The site on this Vibrio acylphosphatase poses a mixed chemical problem. It lies mostly on β-strands, where exposed hydrophobic side chains sit beside glutamates, so a binder has to cover greasy surface, accommodate negative charge and satisfy backbone hydrogen bonds within one small area. The binder here is a 123-residue nanobody. All structures and outcomes below are computed predictions, untested by experiment.

Target sequence: MNSIRSKFVVFGKVQGVGFRYHTRSFAVKLRIRGYAKNLIDGSVEVLTIASKENTSQIRDWLNIGPERAVVESVVLLEEKELIEESSVEGLELFTIL

Starting nanobody: QVQLVESGGGLVQAGGSLRLSCAASGRINDNGAMGWFRQAPGKERESVAAIFLRGNLTHYADSVKGRFTISRDNSKNTVYLQMNSLKPEDTAVYYCAANRNGKSLLEESFDYWGQGTQVTVSS

Structure prediction before any mutation:
């Protein structure tokens, strides 16, 4: 199975509400690599490297967010299927930027 | 349906500027997006810039950041692409595109497309 690299931007009340930290928590459970990064315009950029199924699951979660967040929109900005097999033993990094 | 008409293309010397316009006939949902794609000969069409109609938030391809600016007329039916510091690599047919749901900027998510306008940047 190939991994998919996806970049999302999340609009709404999504900074200062624990969004990036809860996104990391979700990602770690599914061994999703990537990052969550606050942008200057108040949105959060989320990059994921995961199977198609896990990408769909985290995207669904991003549309909900943690209790204190108000997610208005999740936009898929870029998507690329990775040719390399990305199965990695052990824990994979998802970082907060 | 929505029709999109581009204008403002042409020939310009490297380092020059052009402003593209895209007029929409009909309504695009407030949750939608409008944007610009370009296709150079022999290459795949690529996203250039987009503006999300709710909030007028913008997104740019890395290759054009700092040089191109997308904007929208507040009367809502026209989107502009200001292209500064043009390079020969910017030579392409530029397409205006729109989608109604604003959930993706991937080419396949865009429902409406203009016919394209040629931009040629000479050395």
């Amino acid at each position: 199975m190939n991994s998919i690299r996806s970049k999302f931007v999340v609009f709404g009340k999504v900074q200062g509400v624990g969004f990036r930290y809860h996104t990391r928590s979700f990602a770690v459970k599914l061994r999703i690599r990537g990052y969550a990064k606050n942008l200057i315009d108040g949105s959060v950029e989320v990059l994921t490297i995961a199977s198609k199924e896990n990408t769909s699951q985290i995207r669904d979660w991003l549309n909900i967010g943690p209790e204190r967040a108000v997610v208005e929109s999740v936009v898929l900005l870029e998507e690329k299927e990775l040719i390399e097999e990305s199965s990695v033993e052990g824990l994979e990094l998802f970082t907060i930027l | 349906q929505v029709q999109l008409v581009e204008s403002g293309g042409g020939l310009v010397q490297a380092g020059g500027s052009l402003r593209l316009s895209c007029a929409a006939s009909g309504r695009i949902n407030d949750n939608g997006a409008m944007g610009w794609f370009r296709q150079a000969p022999g290459k795949e069409r690529e996203s250039v810039a987009a503006i999300f109609l709710r909030g007028n938030l913008t997104h740019y391809a890395d290759s054009v950041k700092g040089r191109f600016t997308i904007s929208r007329d507040n009367s809502k039916n026209t989107v502009y692409l200001q292209m500064n510091s043009l390079k020969p690599e910017d030579t392409a047919v530029y397409y205006c595109a729109a989608n109604r749901n604003g959930k993706s900027l991937l080419e396949e998510s865009f429902d409406y497309w203009g016919q394209g306008t040629q931009v040629t940047v000479s050395s």

Numbering is sequential along each chain and follows no antibody scheme. Every edit is in the nanobody, and every mutant is built from and compared with the working design, initially the starting sequence. At the outset, CDR2 meets target Phe11, Val75 and Leu77, while CDR3 runs along the target strand that carries Leu76.

The first edit is Leu106Glu, in CDR3, where the leucine rests against target Leu76, Glu78 and Glu79. The prediction: a far worse binder. The mutant has no reliable pose, so its contacts cannot be read. A carboxylate here would plausibly repel the two glutamates and take hydrophobic cover away from Leu76.

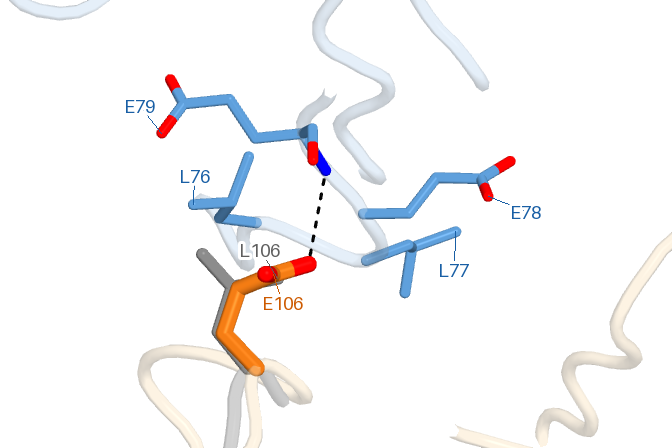
Leu106Glu near target Leu76, Glu78 and Glu79, with the old side chain in gray, the new one in orange and target residues in blue. Each close-up shows one of several predicted models, with close polar atoms joined by dashes; the text follows the consensus of the predictions, so the two can differ.

Leu106Tyr replaces the same leucine, between target Leu76 and the glutamates, with an aromatic ring. The computed call on binding is strongly unfavorable. Again no dependable pose emerges. Tyrosine is uncharged, so repulsion cannot be the whole story at this position, and leucine's shape probably matters too.

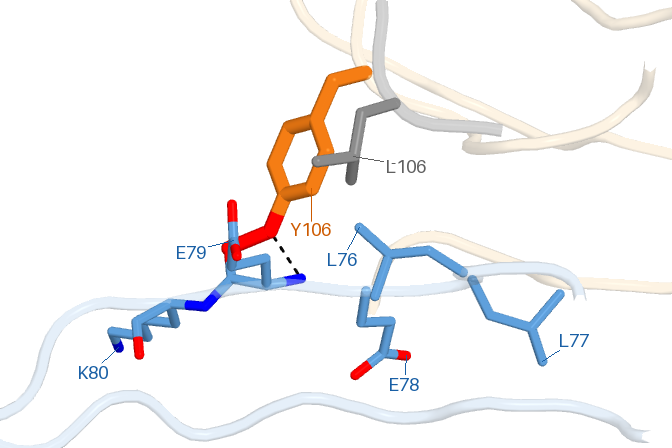
Leu106Tyr with target Leu76, Leu77, Glu78, Glu79 and Lys80.

Ser104Met lengthens a CDR3 residue that only grazes target Val75 and Leu76. It appears to impair predicted binding severely. The complex is too uncertain to interpret, and the serine's slight contacts do not explain so large a loss.

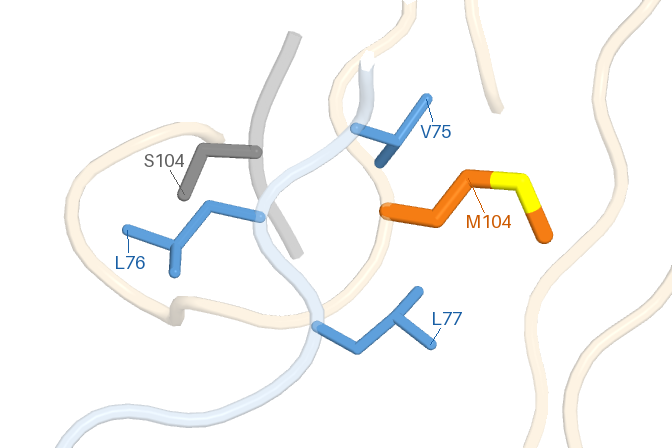
Ser104Met beside target Val75, Leu76 and Leu77, with the mutant laid onto the earlier design's pose.

Arg54Asn/Leu106His changes a CDR2 arginine with no stable target contact, along with the leucine that covers target Leu76. The predicted verdict is strongly destabilizing for binding. No trustworthy pose results. The edits are not separated, though the outcome resembles both single replacements of Leu106.

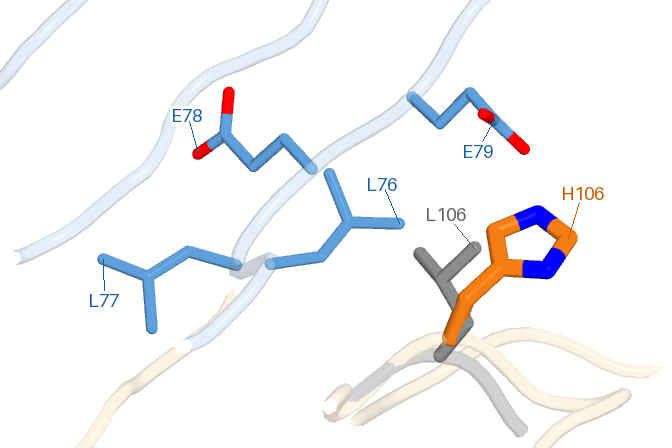
Leu106His with target Leu76, Leu77, Glu78 and Glu79.

Lys103Tyr alters a CDR3 residue whose backbone hydrogen-bonds to target Arg59 and to the backbone of target Leu76. After this edit, the nanobody is expected to bind much more loosely. Tyr103 keeps both bonds, so the contacts leave the loss unexplained. Lysine's flexibility or its positive charge may help near this acidic strand.

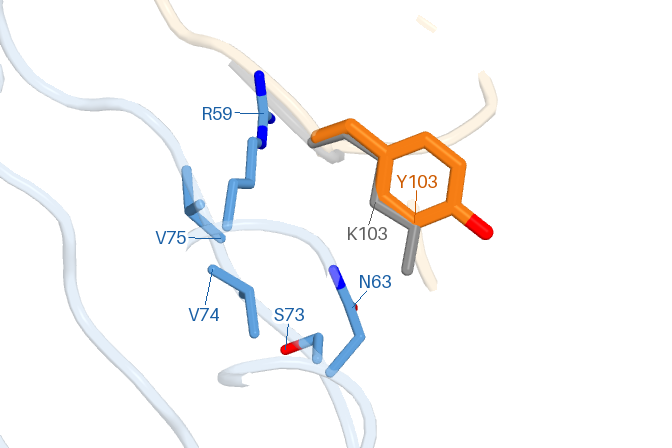
Lys103Tyr among target Arg59, Asn63, Ser73, Val74 and Val75.

Phe52Ile edits a CDR2 ring that lies against target Phe11 and Val75. The mutant is predicted to be the stronger binder and becomes the working design. Ile52 reaches the same two residues. A smaller, branched side chain may fit between them more comfortably and let its neighbors settle.

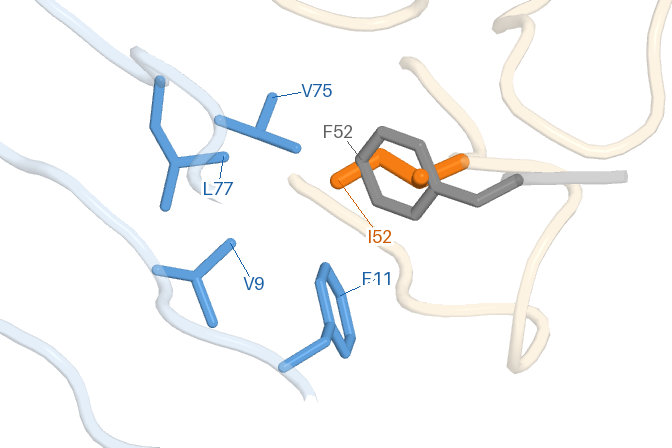
Phe52Ile facing target Val9, Phe11, Val75 and Leu77.

Leu105Ile acts on a CDR3 residue that contacts target Val75 and Leu77 and pairs its backbone with target Leu76. The prediction: essentially no change in binding, so leucine stays. Ile105 gives up Val75 but holds Leu77 and the backbone bond, which seems enough for a side chain of equal size.

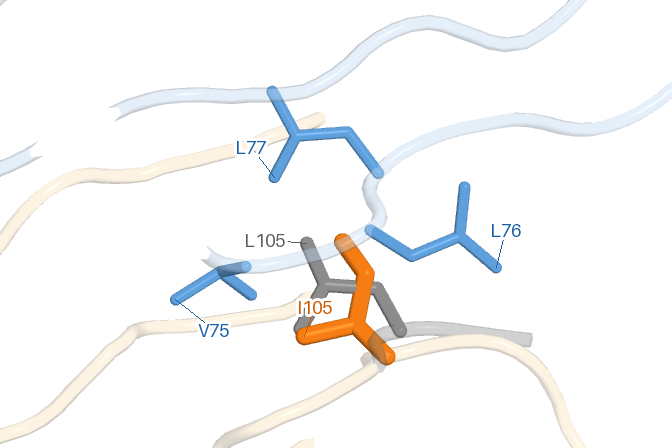
Leu105Ile over target Val75, Leu76 and Leu77.

Leu105Phe puts a ring in place of that leucine, over target Val75 and Leu77. The computed call is unfavorable, and the edit is dropped. Phe105 keeps the local contacts, but elsewhere Ile52 loses target Phe11, Leu57 loses target Val9, and the nanobody's His59 loses a hydrogen bond to target Glu78. The extra bulk probably levers CDR2 away from the surface.

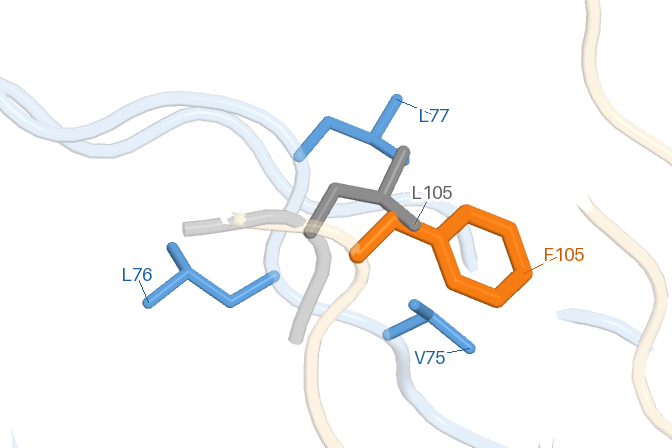
Leu105Phe over target Val75, Leu76 and Leu77.

Gly55Tyr adds a side chain at a CDR2 position with no lasting hold on the target. It appears to improve predicted binding and is carried forward. Tyr55 lies against target Phe11 and Ser73 and hydrogen-bonds to target Glu72, although Leu57 slips off target Val9. The gain plausibly comes from reaching surface that glycine leaves open.

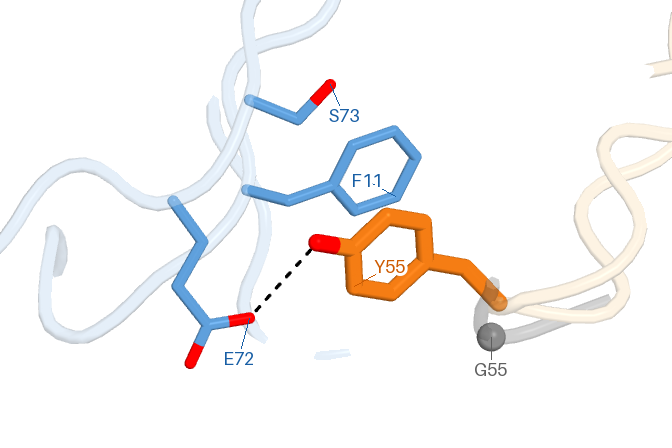
Gly55Tyr with target Phe11, Glu72 and Ser73.

Ile52Val trims one carbon from the side chain touching target Phe11 and Val75. The predicted verdict is neutral for binding, and isoleucine is retained. Val52 only brushes Val75, while Leu57 regains target Val9. The two shifts may offset each other, and either branched residue seems to fit here.

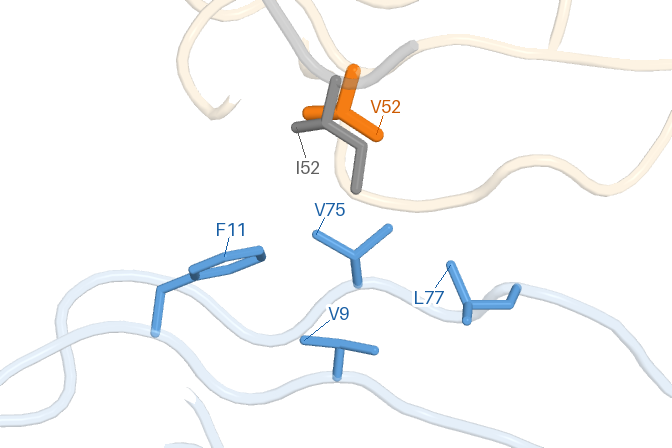
Ile52Val facing target Val9, Phe11, Val75 and Leu77.

Tyr55Asn/Leu105Met replaces both the tyrosine at target Phe11, Glu72 and Ser73 and the leucine at target Leu76 and Leu77. After these edits, predicted binding is much looser. Asn55 retains only Phe11, Met105 keeps the leucine's contacts, and Ile52 loses Phe11. Thinner coverage around Phe11 may contribute, but neither edit can be blamed alone.

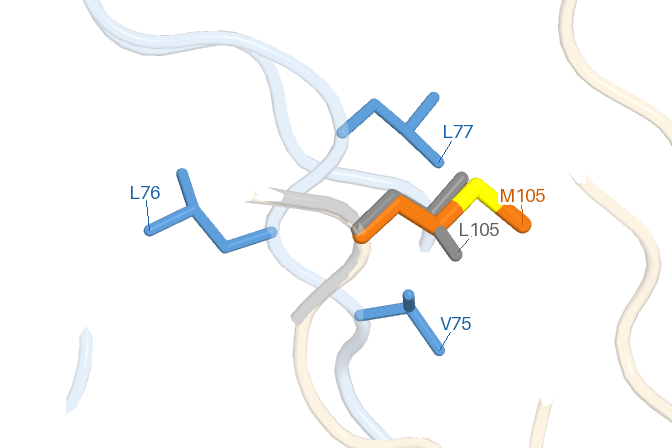
Leu105Met over target Val75, Leu76 and Leu77.

Leu57Phe/Gly102Ala enlarges a CDR2 leucine that touches target Phe11 and a CDR3 glycine that skims target Val75. This mutant is computed to be the stronger binder, and both edits enter the working design. Phe57 spans target Val9, Phe11, Leu39 and Leu77, Ala102 lightly meets target Ser73 and Val75, and Leu105 recovers Val75. The ring's broad hydrophobic coverage is an attractive explanation, but alanine could also steady CDR3, and the pair does not distinguish them.

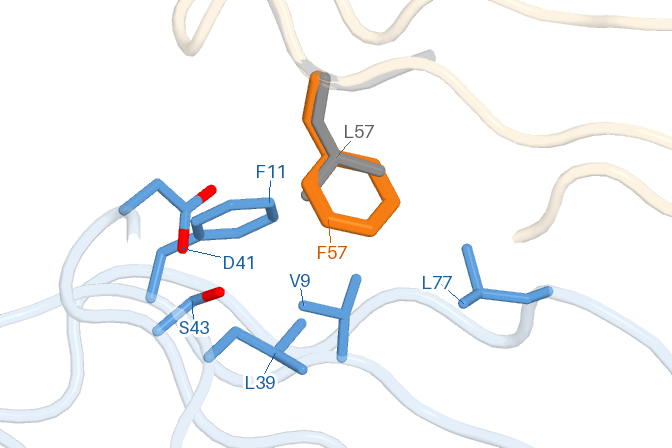
Leu57Phe among target Val9, Phe11, Leu39, Asp41, Ser43 and Leu77.

Ser104Met is now made in this newer background, where the serine still just skirts target Val75 and Leu76. The prediction: no real change in binding, and serine stays. Met104 settles against Leu76 without evident benefit. Since the same edit is very costly in the starting sequence, the intervening edits may have made the pose more tolerant.

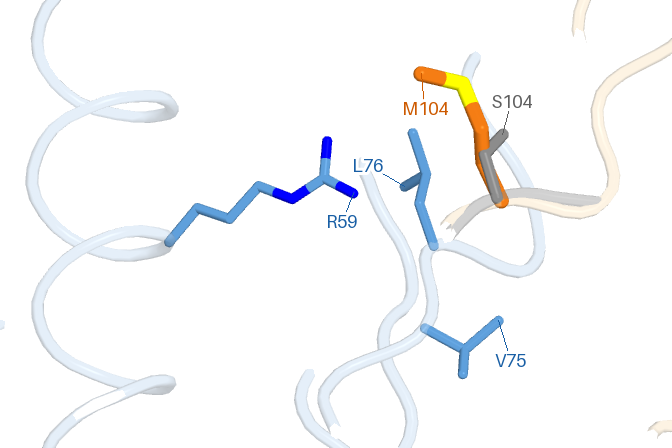
Ser104Met beside target Arg59, Val75 and Leu76.

Arg54Ile/Tyr55Arg removes an arginine that faintly touches target Glu72 and puts one in place of the tyrosine at target Phe11, Glu72 and Ser73. The computed call is neutral, so the working design stands. Ile54 makes no consistent contact, while Arg55 leans on Phe11 and forms a salt bridge with Glu72. The ion pair may simply compensate for what the tyrosine provided.

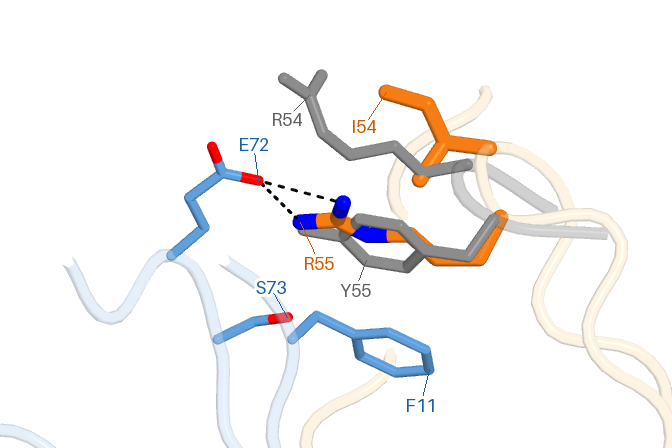
Arg54Ile/Tyr55Arg near target Phe11, Glu72 and Ser73.

Tyr55Phe/Leu105Trp removes the hydroxyl from the ring that hydrogen-bonds to target Glu72 and enlarges the residue over target Val75 and Leu77. The pair appears to impair predicted binding heavily. Phe55 contacts target Phe11, Glu72 and Ser73, and Arg54 gains a salt bridge to Glu72. Trp105 keeps Leu77 and the backbone bond but loses Val75. The earlier result with Phe105 makes tryptophan's bulk a suspect, though it is not tested alone.

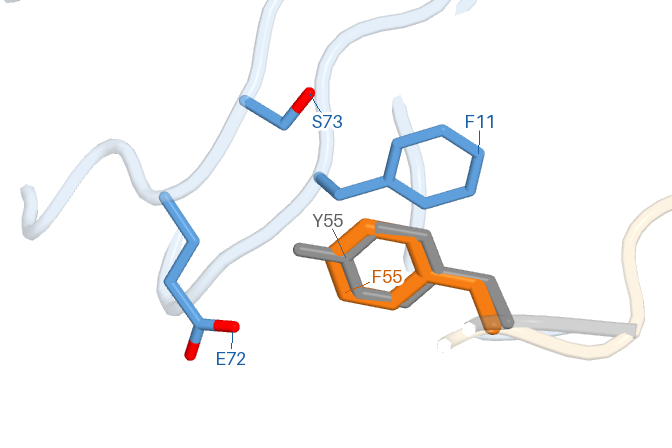
Tyr55Phe with target Phe11, Glu72 and Ser73.

Tyr55Asp swaps the tyrosine at target Phe11, Glu72 and Ser73 for a short acid. The predicted verdict is neutral for binding, and tyrosine is kept. Asp55 touches only Phe11. Neither the ring nor its hydrogen bond seems essential in this background, perhaps because Phe57 now anchors the loop.

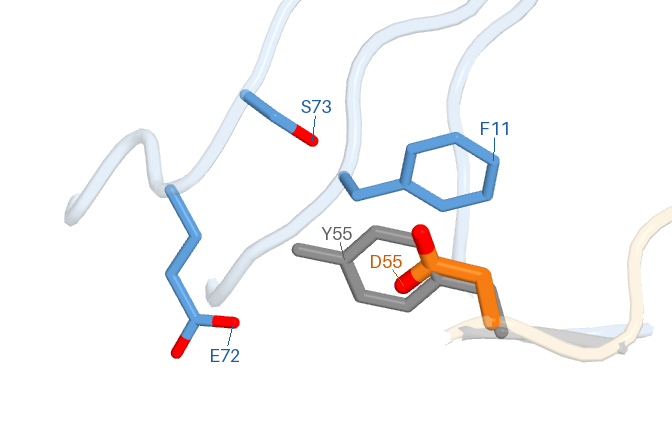
Tyr55Asp with target Phe11, Glu72 and Ser73.

Tyr55Asp/Phe57Asn repeats that edit and also replaces the ring covering target Val9, Phe11, Leu39 and Leu77. After both, the nanobody is expected to bind far more loosely. Asn57 keeps only Phe11 of those four and hydrogen-bonds to target Glu72, while Asp55 sits close to that like-charged glutamate. Ile52 loses target Val75, and the nanobody's His59 lets go of target Glu78. Because Tyr55Asp alone is tolerated, the loss points to Phe57Asn, at least alongside Asp55. Without the hydrophobic ring, CDR2 probably slides out of place.

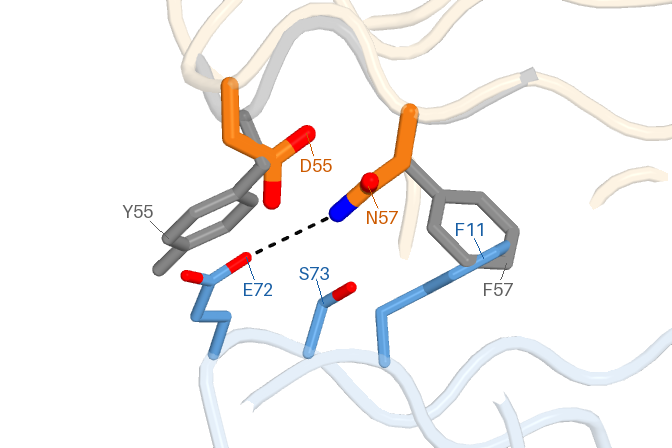
Tyr55Asp/Phe57Asn near target Phe11, Glu72 and Ser73, with the old binder laid onto the new pose.

Ala102Leu extends the CDR3 alanine that lightly meets target Ser73 and Val75. The mutant is predicted to be neither stronger nor weaker, so alanine stays. Leu102 sits against Val75, and Tyr55 gains a hydrogen bond to Ser73. There seems to be room here, but filling it brings no evident gain.

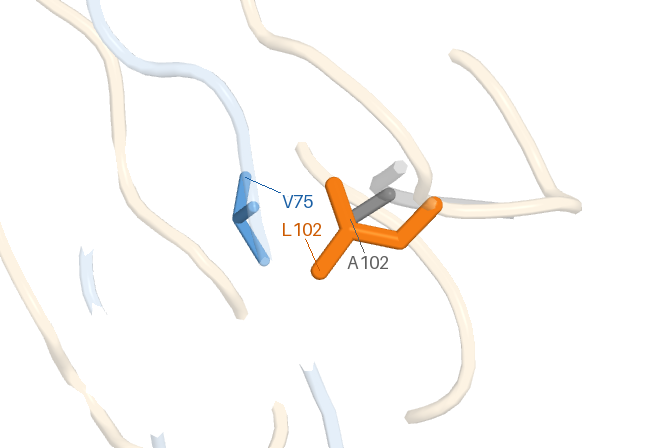
Ala102Leu beside target Val75.

The best design overall carries Phe52Ile/Gly55Tyr/Leu57Phe/Gly102Ala. It is predicted to bind far better than the starting nanobody, with a confidently modelled interface.

Final nanobody: QVQLVESGGGLVQAGGSLRLSCAASGRINDNGAMGWFRQAPGKERESVAAIILRYNFTHYADSVKGRFTISRDNSKNTVYLQMNSLKPEDTAVYYCAANRNAKSLLEESFDYWGQGTQVTVSS

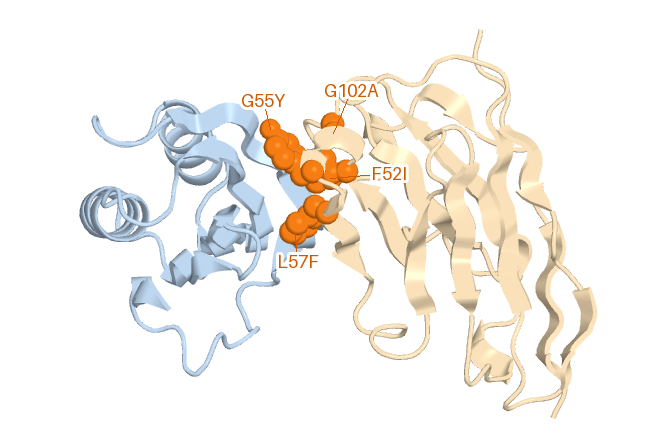
The whole final complex, with the target in pale blue, the nanobody in pale orange and side chains that differ from the start as orange spheres.

For this target, the predictions favor a CDR2 that covers the hydrophobic patch and a CDR3 that pairs with the adjoining strand. In CDR2, that means a branched aliphatic residue at 52 facing target Phe11 and Val75, and phenylalanine at 57 across target Val9, Phe11, Leu39 and Leu77. The nanobody's His59, never edited, adds contact with target Leu77 and a hydrogen bond to target Glu78. Tyrosine is favored over glycine at 55, although the position accepts other side chains once Phe57 and Ala102 are present.

In CDR3, the backbones of 103 and 105 bond to target Leu76. The favored side chains are lysine at 103, leucine or isoleucine at 105, and leucine at 106 against target Leu76, Glu78 and Glu79. Position 102 takes alanine or leucine, while tolerance at 104 depends on the rest of the design. The predictions argue against tyrosine at 103, aromatic bulk at 105, an acid or a polar ring at 106, and small polar residues at both 55 and 57. Added contacts do not guarantee a predicted gain, and fit within the existing pose appears to matter more.